User: The target is a carrier domain-containing protein from Actinomycetes: MAQDATARTDEITEKVTSFIRERFLDGDPQGELDETTPLLEWGVLNSLNTVVLLNYVRTDLGVTVPPRKINARDLKNIRNISEMIRKIAAESAA

The starting design is a 91-residue minibinder: DEEEVEEAFEDFLKKLGEFEDEEEYRERFERFLRAIRRFIRRLERRLERSGGGERRRLRRKLRQYKQMYRIFKFLYEEYKAAFEEEERRRQ

Co-folded model of the target and the binder:
Amino acid sequence: MAQDATARTDEITEKVTSFIRERFLDGDPQGELDETTPLLEWGVLNSLNTVVLLNYVRTDLGVTVPPRKINARDLKNIRNISEMIRKIAAESAA
Amino acid sequence: DEEEVEEAFEDFLKKLGEFEDEEEYRERFERFLRAIRRFIRRLERRLERSGGGERRRLRRKLRQYKQMYRIFKFLYEEYKAAFEEEERRRQ
Repeated sequence: MAQDATARTDEITEKVTSFIRERFLDGDPQGELDETTPLLEWGVLNSLNTVVLLNYVRTDLGVTVPPRKINARDLKNIRNISEMIRKIAAESAA
Repeated sequence: DEEEVEEAFEDFLKKLGEFEDEEEYRERFERFLRAIRRFIRRLERRLERSGGGERRRLRRKLRQYKQMYRIFKFLYEEYKAAFEEEERRRQ
């Protein structure tokens, strides 16, 4: 159980990180991206990129982000985004 | 312009996370939508005067912002529907 939950957690974080790195950062050749990188402050998540990310999460991860989760706290960095996605997915399974 | 859209987006993100006041949430959301529509209209006017590579670049940007508008407009309508349902339950 703990092992399985950890594996899914890593998978979501890995997929979100990979998407942001490849789609918004041209592969992040300087290696500056990590889970705590402040995406909104860096401008990585502007209005257009946020829509692109939300659509990816819906189509590829199967998670539809509700309007109330589109805010500065939940979108701050990859860690928060991944935690939000995991919470929404867990609520759907319950 | 593009900067105006981003400023409205940032304001919307901050207010949504810090407020539960329905009027403020709605007002910020609507302001953001209006900023997007204004930029779309500006892009359409520039497209009419453009040619060559600039024209293709403007078409791509216009498509992106139109899609963004559709998605946020959909979210806005979902929000309104949820609010109206909650009001009916209170009665």

How does it sit?

Advisor: On the binder's first helix, Glu6 hydrogen-bonds to target Ser47, Phe9 lies against target Asn46, Ser47 and Thr50, and Leu13 nestles among target Leu40, Ile70, Asn71 and Ala72. The third helix covers target Leu48, Val51 and Pro67. All structures and binding effects described here are computed predictions, not measurements.

User: Binder Phe29, on helix 2, has no steady target contact. Does F29Y weaken or strengthen the grip?

Advisor: It weakens the predicted grip. Tyr29 reaches target Pro67, and binder Phe12 and Glu22 engage target Ile70 and Arg68, so the contacts don't explain the loss. The starting design remains the template, the best so far, on which each step builds.

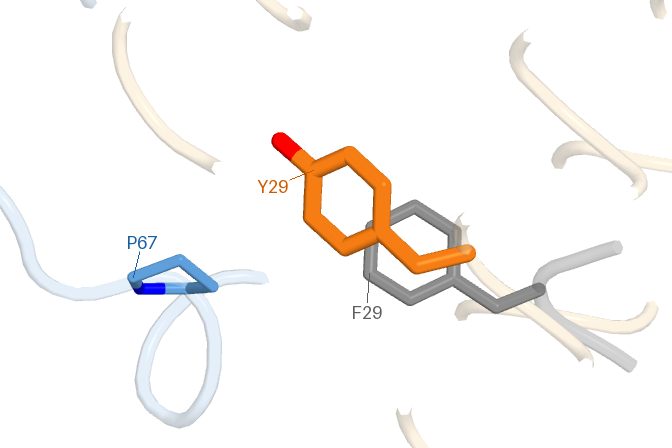
F29Y beside target Pro67, with the old side chain gray, the new one orange and target residues blue. Each close-up shows one of several predicted models, with close polar atoms joined by dashes; the discussion ignores those that don't recur across predictions.

User: Binder Phe9 and Phe32 touch target Ser47, and binder Gln64 touches target Leu48. Could F9W/F32I/Q64L cost some grip?

Advisor: Yes, the modelled grip loosens sharply, and no reliable pose emerges. Tryptophan may be too bulky, but no substitution is isolated.

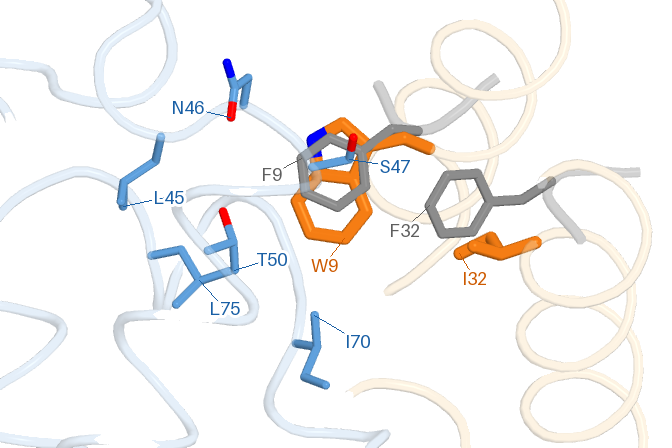
F9W/F32I near target Asn46, Ser47 and Thr50.

User: Binder Tyr25 only grazes target Pro67. What happens with Y25L?

Advisor: Predicted binding deteriorates greatly, leaving the binder's placement uncertain. So faint a contact doesn't explain this.

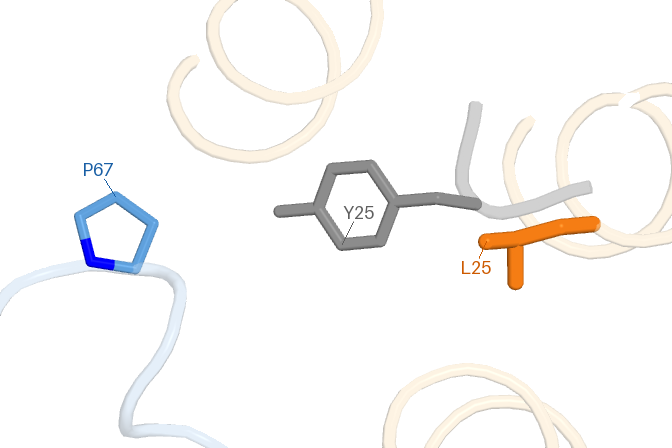
Y25L beside target Pro67.

User: Binder Glu6 hydrogen-bonds to target Ser47's side chain and backbone. Does E6N bind more tightly than the template?

Advisor: No, computed binding is far weaker, with no dependable pose. Shorter, neutral asparagine probably cannot reproduce those bonds.

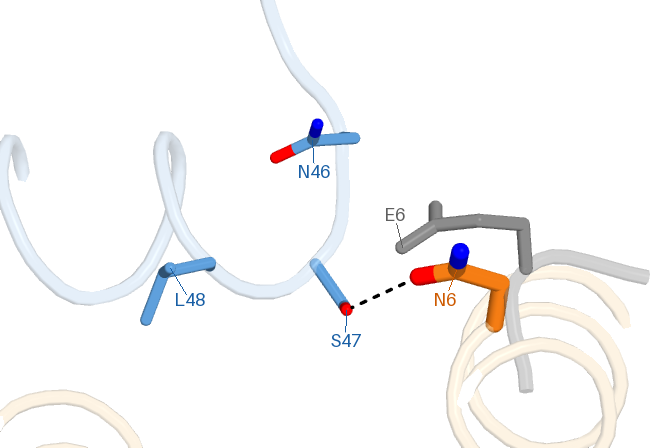
E6N near target Asn46, Ser47 and Leu48.

User: Binder Leu13, Tyr65 and Ile71 touch target Leu40, Leu48 and Val51, respectively. Does L13F/Y65P/I71L weaken or strengthen the grip?

Advisor: It greatly weakens the predicted grip, and the pose is unresolved. Proline may disrupt helix 3, though the other substitutions could contribute.

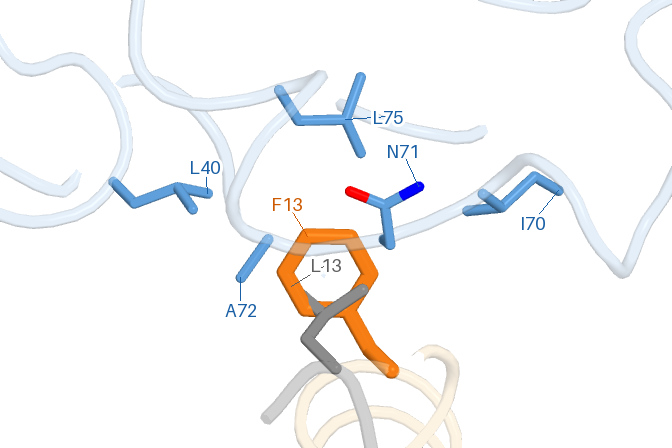
L13F among target Leu40, Ile70 and Ala72.

User: Could F9V/L13F/L16F/Q64F cost some grip? It changes the binder's packing against target Thr50, Ile70 and Leu48, plus its loop residue Leu16, which brushes target Asn71.

Advisor: Yes, the modelled grip is much looser, without a convincing arrangement. Reshaping so much of the surface may spoil the fit.

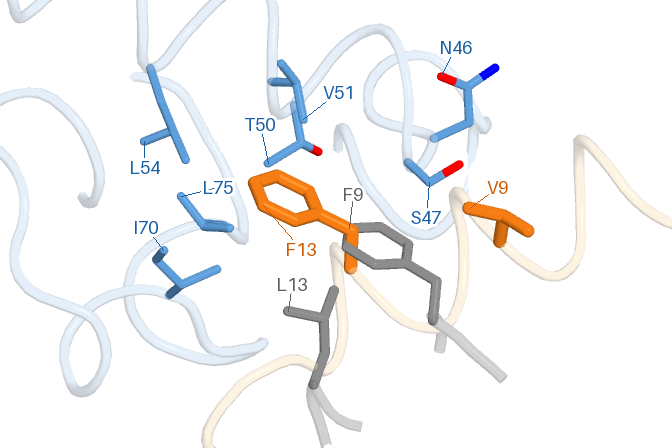
L13F/F9V laid onto the template's pose, near target Ser47, Thr50 and Ile70.

User: Binder Glu6 and Phe32 meet target Ser47, while binder Phe72 covers target Val51 and Ile70. What happens with E6D/F32Y/F72Y?

Advisor: Binding is expected to deteriorate severely, and no pose is trustworthy. Aspartate's shorter reach is one possible cause, and burying new hydroxyls another.

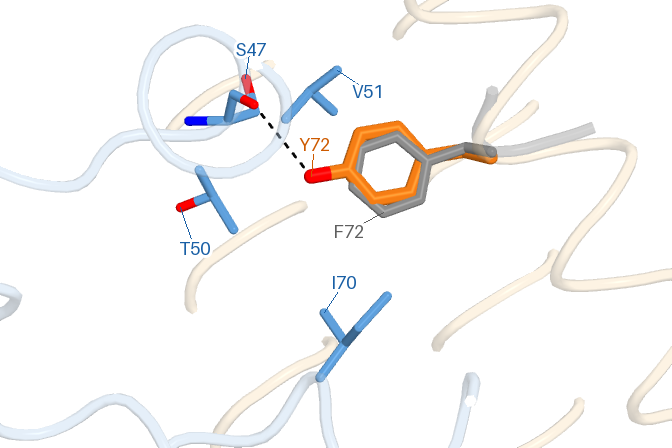
F72Y near target Ser47, Val51 and Ile70.

User: Binder Met68 rests on target Ser47, Leu48 and Val51; binder Arg28 and Phe74 lack steady contacts. Does R28L/M68V/F74E bind more tightly?

Advisor: No, predicted binding is weaker. Val68 keeps target Leu48 and Val51 but loses Ser47, while the other new residues make no lasting contact. Either lost packing or changes within the binder could be responsible.

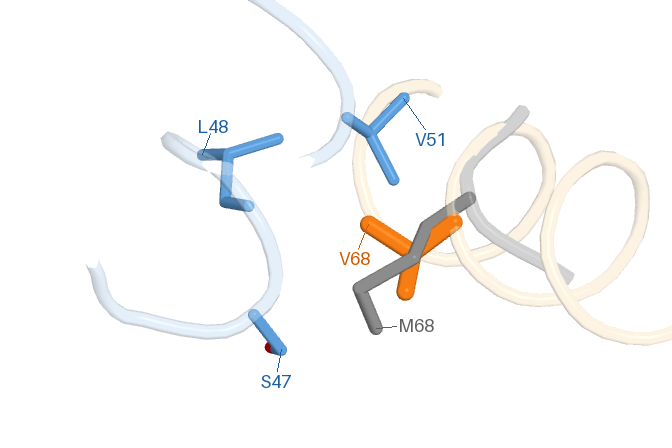
M68V beside target Ser47, Leu48 and Val51.

User: Binder Glu6, Phe9 and Phe32 surround target Ser47, and binder Glu78 skims target Pro67. Does E6S/F9R/F32Y/E78Q weaken or strengthen the grip?

Advisor: It weakens the computed grip drastically, with no clear docking position. Disturbing hydrogen bonds and aromatic packing together may be too much.

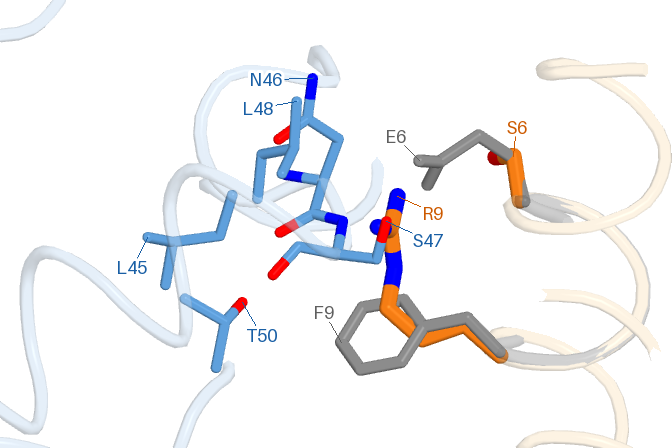
F9R/E6S laid onto the template's pose, near target Asn46, Ser47 and Thr50.

User: Binder Ile71, on helix 3, leans on target Val51. Could I71V cost some grip?

Advisor: No, the predicted grip tightens greatly, and this becomes the template. Val71 still touches target Val51, binder Leu75 gains target Ile70, and binder Glu22 forms a salt bridge with target Arg68. Trimming a methyl group may let the helices settle better while keeping the contact hydrophobic.

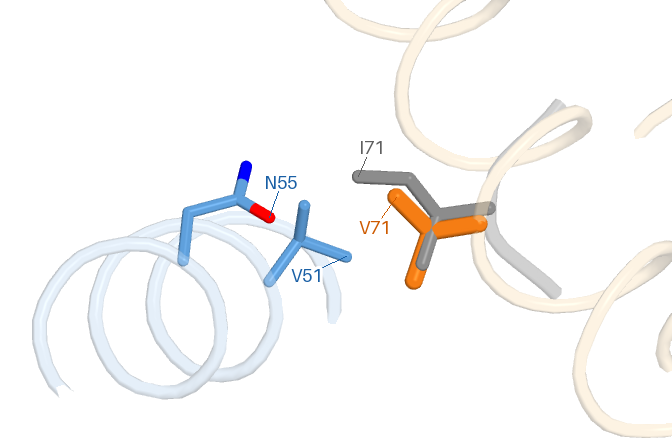
I71V near target Val51 and Asn55.

User: Binder Tyr79, further along that helix, lies against target Pro67. What happens with Y79L?

Advisor: Modelled binding deteriorates. Leu79 keeps that contact, but binder Glu22 loses target Arg68 and binder Gln64 loses target Leu48, suggesting a shift in seating. The template stays.

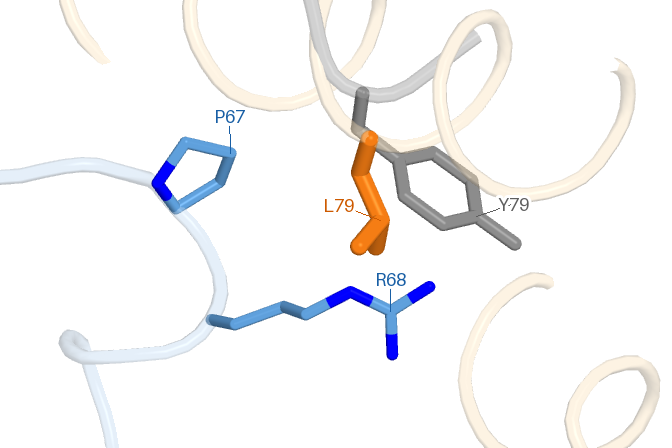
Y79L beside target Pro67 and Arg68.

User: Binder Leu16 touches target Asn71, binder Tyr25 hydrogen-bonds to target Pro67's backbone, and binder Glu44 has no steady partner. Does L16M/Y25E/E44K bind more tightly?

Advisor: Yes, it is predicted to, and it becomes the template. Met16 touches target Arg68 and Asn71, Glu25 forms a salt bridge with that arginine, and Lys44 stays uninvolved. Binder Phe12, Glu78 and Tyr79 also gain packing. Surrounding the arginine with opposite charge and nonpolar surface plausibly helps, though the credit cannot be divided.

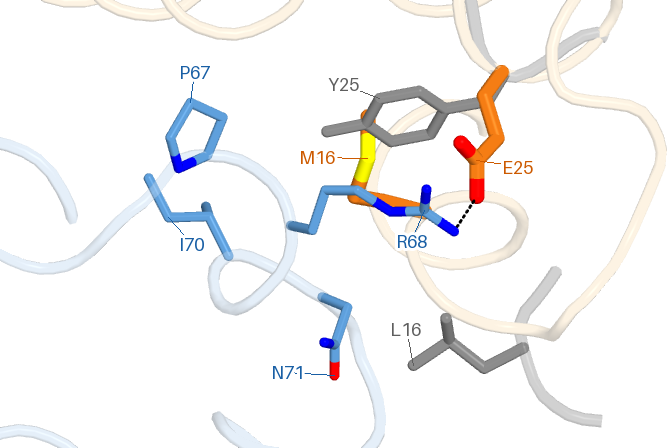
L16M/Y25E near target Pro67, Arg68 and Asn71, with the old binder laid onto the new pose.

User: Binder Glu2, at the start of helix 1, makes no lasting contact. Does E2Y weaken or strengthen the grip?

Advisor: Neither, the computed grip is essentially unchanged, probably because Tyr2 finds no steady partner either. The template keeps Glu2.

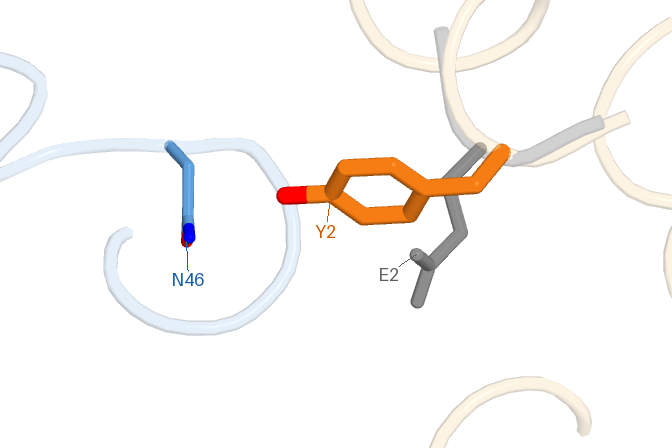
E2Y near target Asn46.

User: Binder Glu6 bonds to target Ser47, while binder Gln64, Met68 and Val71 cover the patch around target Leu48 and Val51. Could E6S/Q64M/M68Y/V71T cost some grip?

Advisor: Yes, the predicted grip loosens greatly, leaving no credible pose. Serine may fall short of its partner, and tyrosine and threonine may suit the hydrophobic patch poorly.

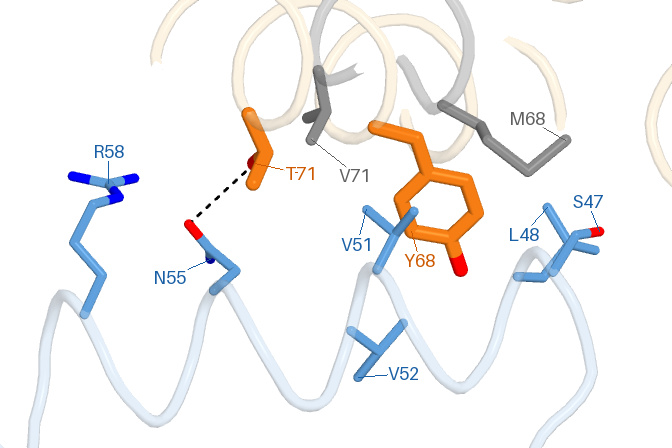
M68Y/V71T near target Leu48, Val51 and Asn55.

User: Binder Met68 touches target Ser47, Leu48 and Val51, and binder Tyr79 touches target Pro67 and Arg68. Binder Glu2 and Phe83 lack steady contacts. What happens with E2Y/M68V/Y79L/F83Q?

Advisor: Predicted binding improves, giving a new template. Tyr2 hydrogen-bonds to target Asn46, Val68 keeps target Leu48 and Val51, and Leu79 retains tyrosine's partners. Gln83 grazes target Arg68, which gains a salt bridge from binder Glu86, while binder Tyr65 leaves target Leu48. E2Y alone is neutral and Y79L alone hurts an earlier template, so context probably matters, and F83Q is never tested separately.

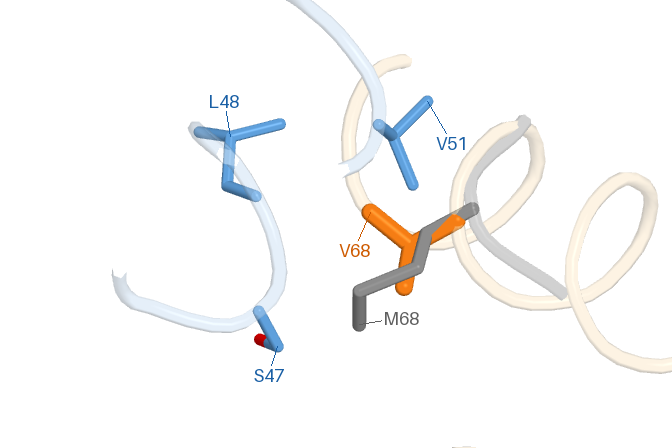
M68V beside target Ser47, Leu48 and Val51.

User: Binder Phe72 now rests on target Val51. Does F72Y bind more tightly than the template?

Advisor: No, modelled binding is essentially unchanged, so Phe72 stays. Tyr72 keeps the contact and hydrogen-bonds to target Ser47's backbone, which may merely repay the cost of taking its hydroxyl out of water.

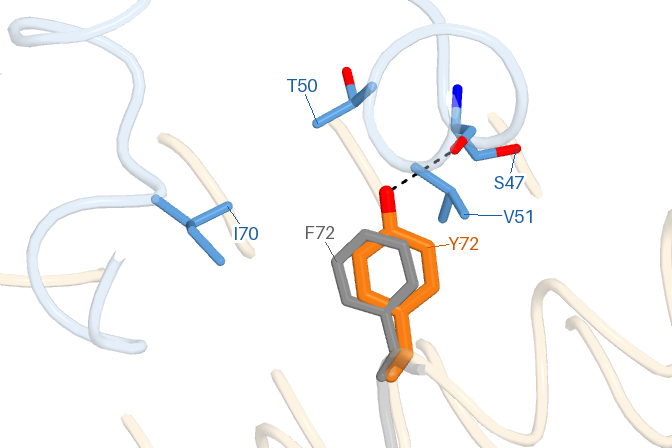
F72Y near target Ser47, Thr50 and Val51.

User: Binder Leu13 sits between target Leu40 and Ile70. Binder Glu18 pairs with target Arg73, and binder Phe19 and Glu25 engage target Arg68. Does L13A/E18N/F19Y/E25Y weaken or strengthen the grip?

Advisor: It greatly weakens the expected grip. Ala13 keeps only its backbone bond to target Ala72, loop residues Asn18 and Tyr19 disengage, and Tyr25 trades the salt bridge for bonds to the backbone of target Pro67 and Ile70. Binder Met16 and Glu22 also lose target Arg68. The lost packing and charge pairing probably outweigh the gains.

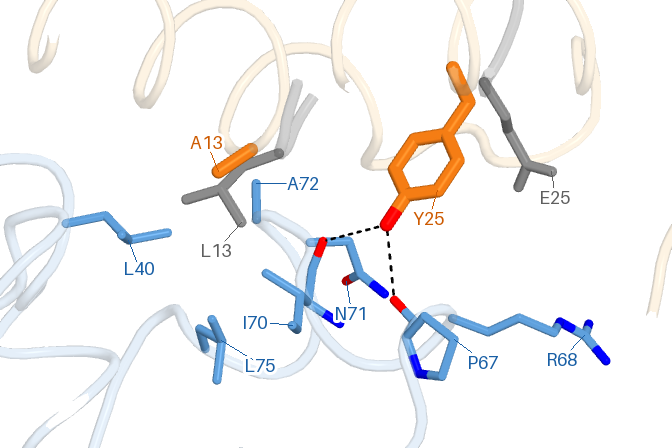
L13A/E25Y near target Leu40, Pro67, Arg68 and Ile70.

User: Binder Glu6 bonds to target Ser47, binder Leu13 occupies the patch by target Leu40, and binder Glu78 touches target Pro67. Could E6K/L13F/E78Q cost some grip?

Advisor: Yes, the computed grip loosens. Phe13 additionally reaches target Leu45 and Leu75, and Gln78 keeps target Pro67, but Lys6 disengages. Binder Tyr2, Phe9 and Phe12 lose target Asn46, Thr50 and Ile70, respectively. The extra packing may not compensate for these losses.

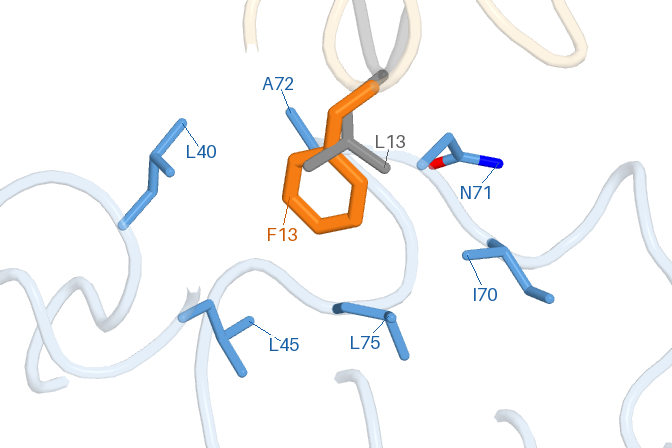
L13F among target Leu40, Leu45, Ile70 and Leu75.

User: Which design is best overall?

Advisor: The one combining I71V, L16M/Y25E/E44K and E2Y/M68V/Y79L/F83Q, predicted to bind far better than the start, with a confidently modelled interface: DYEEVEEAFEDFLKKMGEFEDEEEERERFERFLRAIRRFIRRLKRRLERSGGGERRRLRRKLRQYKQVYRVFKFLYEELKAAQEEEERRRQ

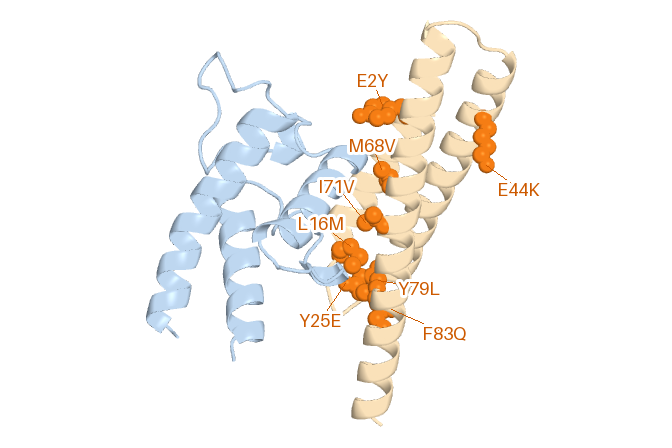
The final complex, with the target pale blue, the binder pale orange and side chains that differ from the start as orange spheres.

User: What does this target want from a binder?

Advisor: The predictions favor a hydrophobic face with polar anchors. On the binder's first helix, that means glutamate at 6 to hydrogen-bond with target Ser47, phenylalanine at 9 beside it, and leucine at 13 against target Leu40 and Ile70. Over target Val51, they favor valine at binder position 71, the clearest single gain, and accept phenylalanine or tyrosine at 72. Binder Val68 covers target Leu48, and binder Leu75 and Leu79 cover target Pro67. The target's arginines appear to suit acidic partners: binder Glu22, Glu25 and Glu86 for Arg68, and binder Glu18 for Arg73.

The predictions disfavor every variant that replaces binder Glu6, Phe9, Leu13 or Phe32, although only Glu6 is changed alone. They also argue against leucine at binder position 25 and tyrosine at 29, and suggest caution with proline inside a helix or with removing the salt bridges. Added contacts alone do not ensure better predicted binding.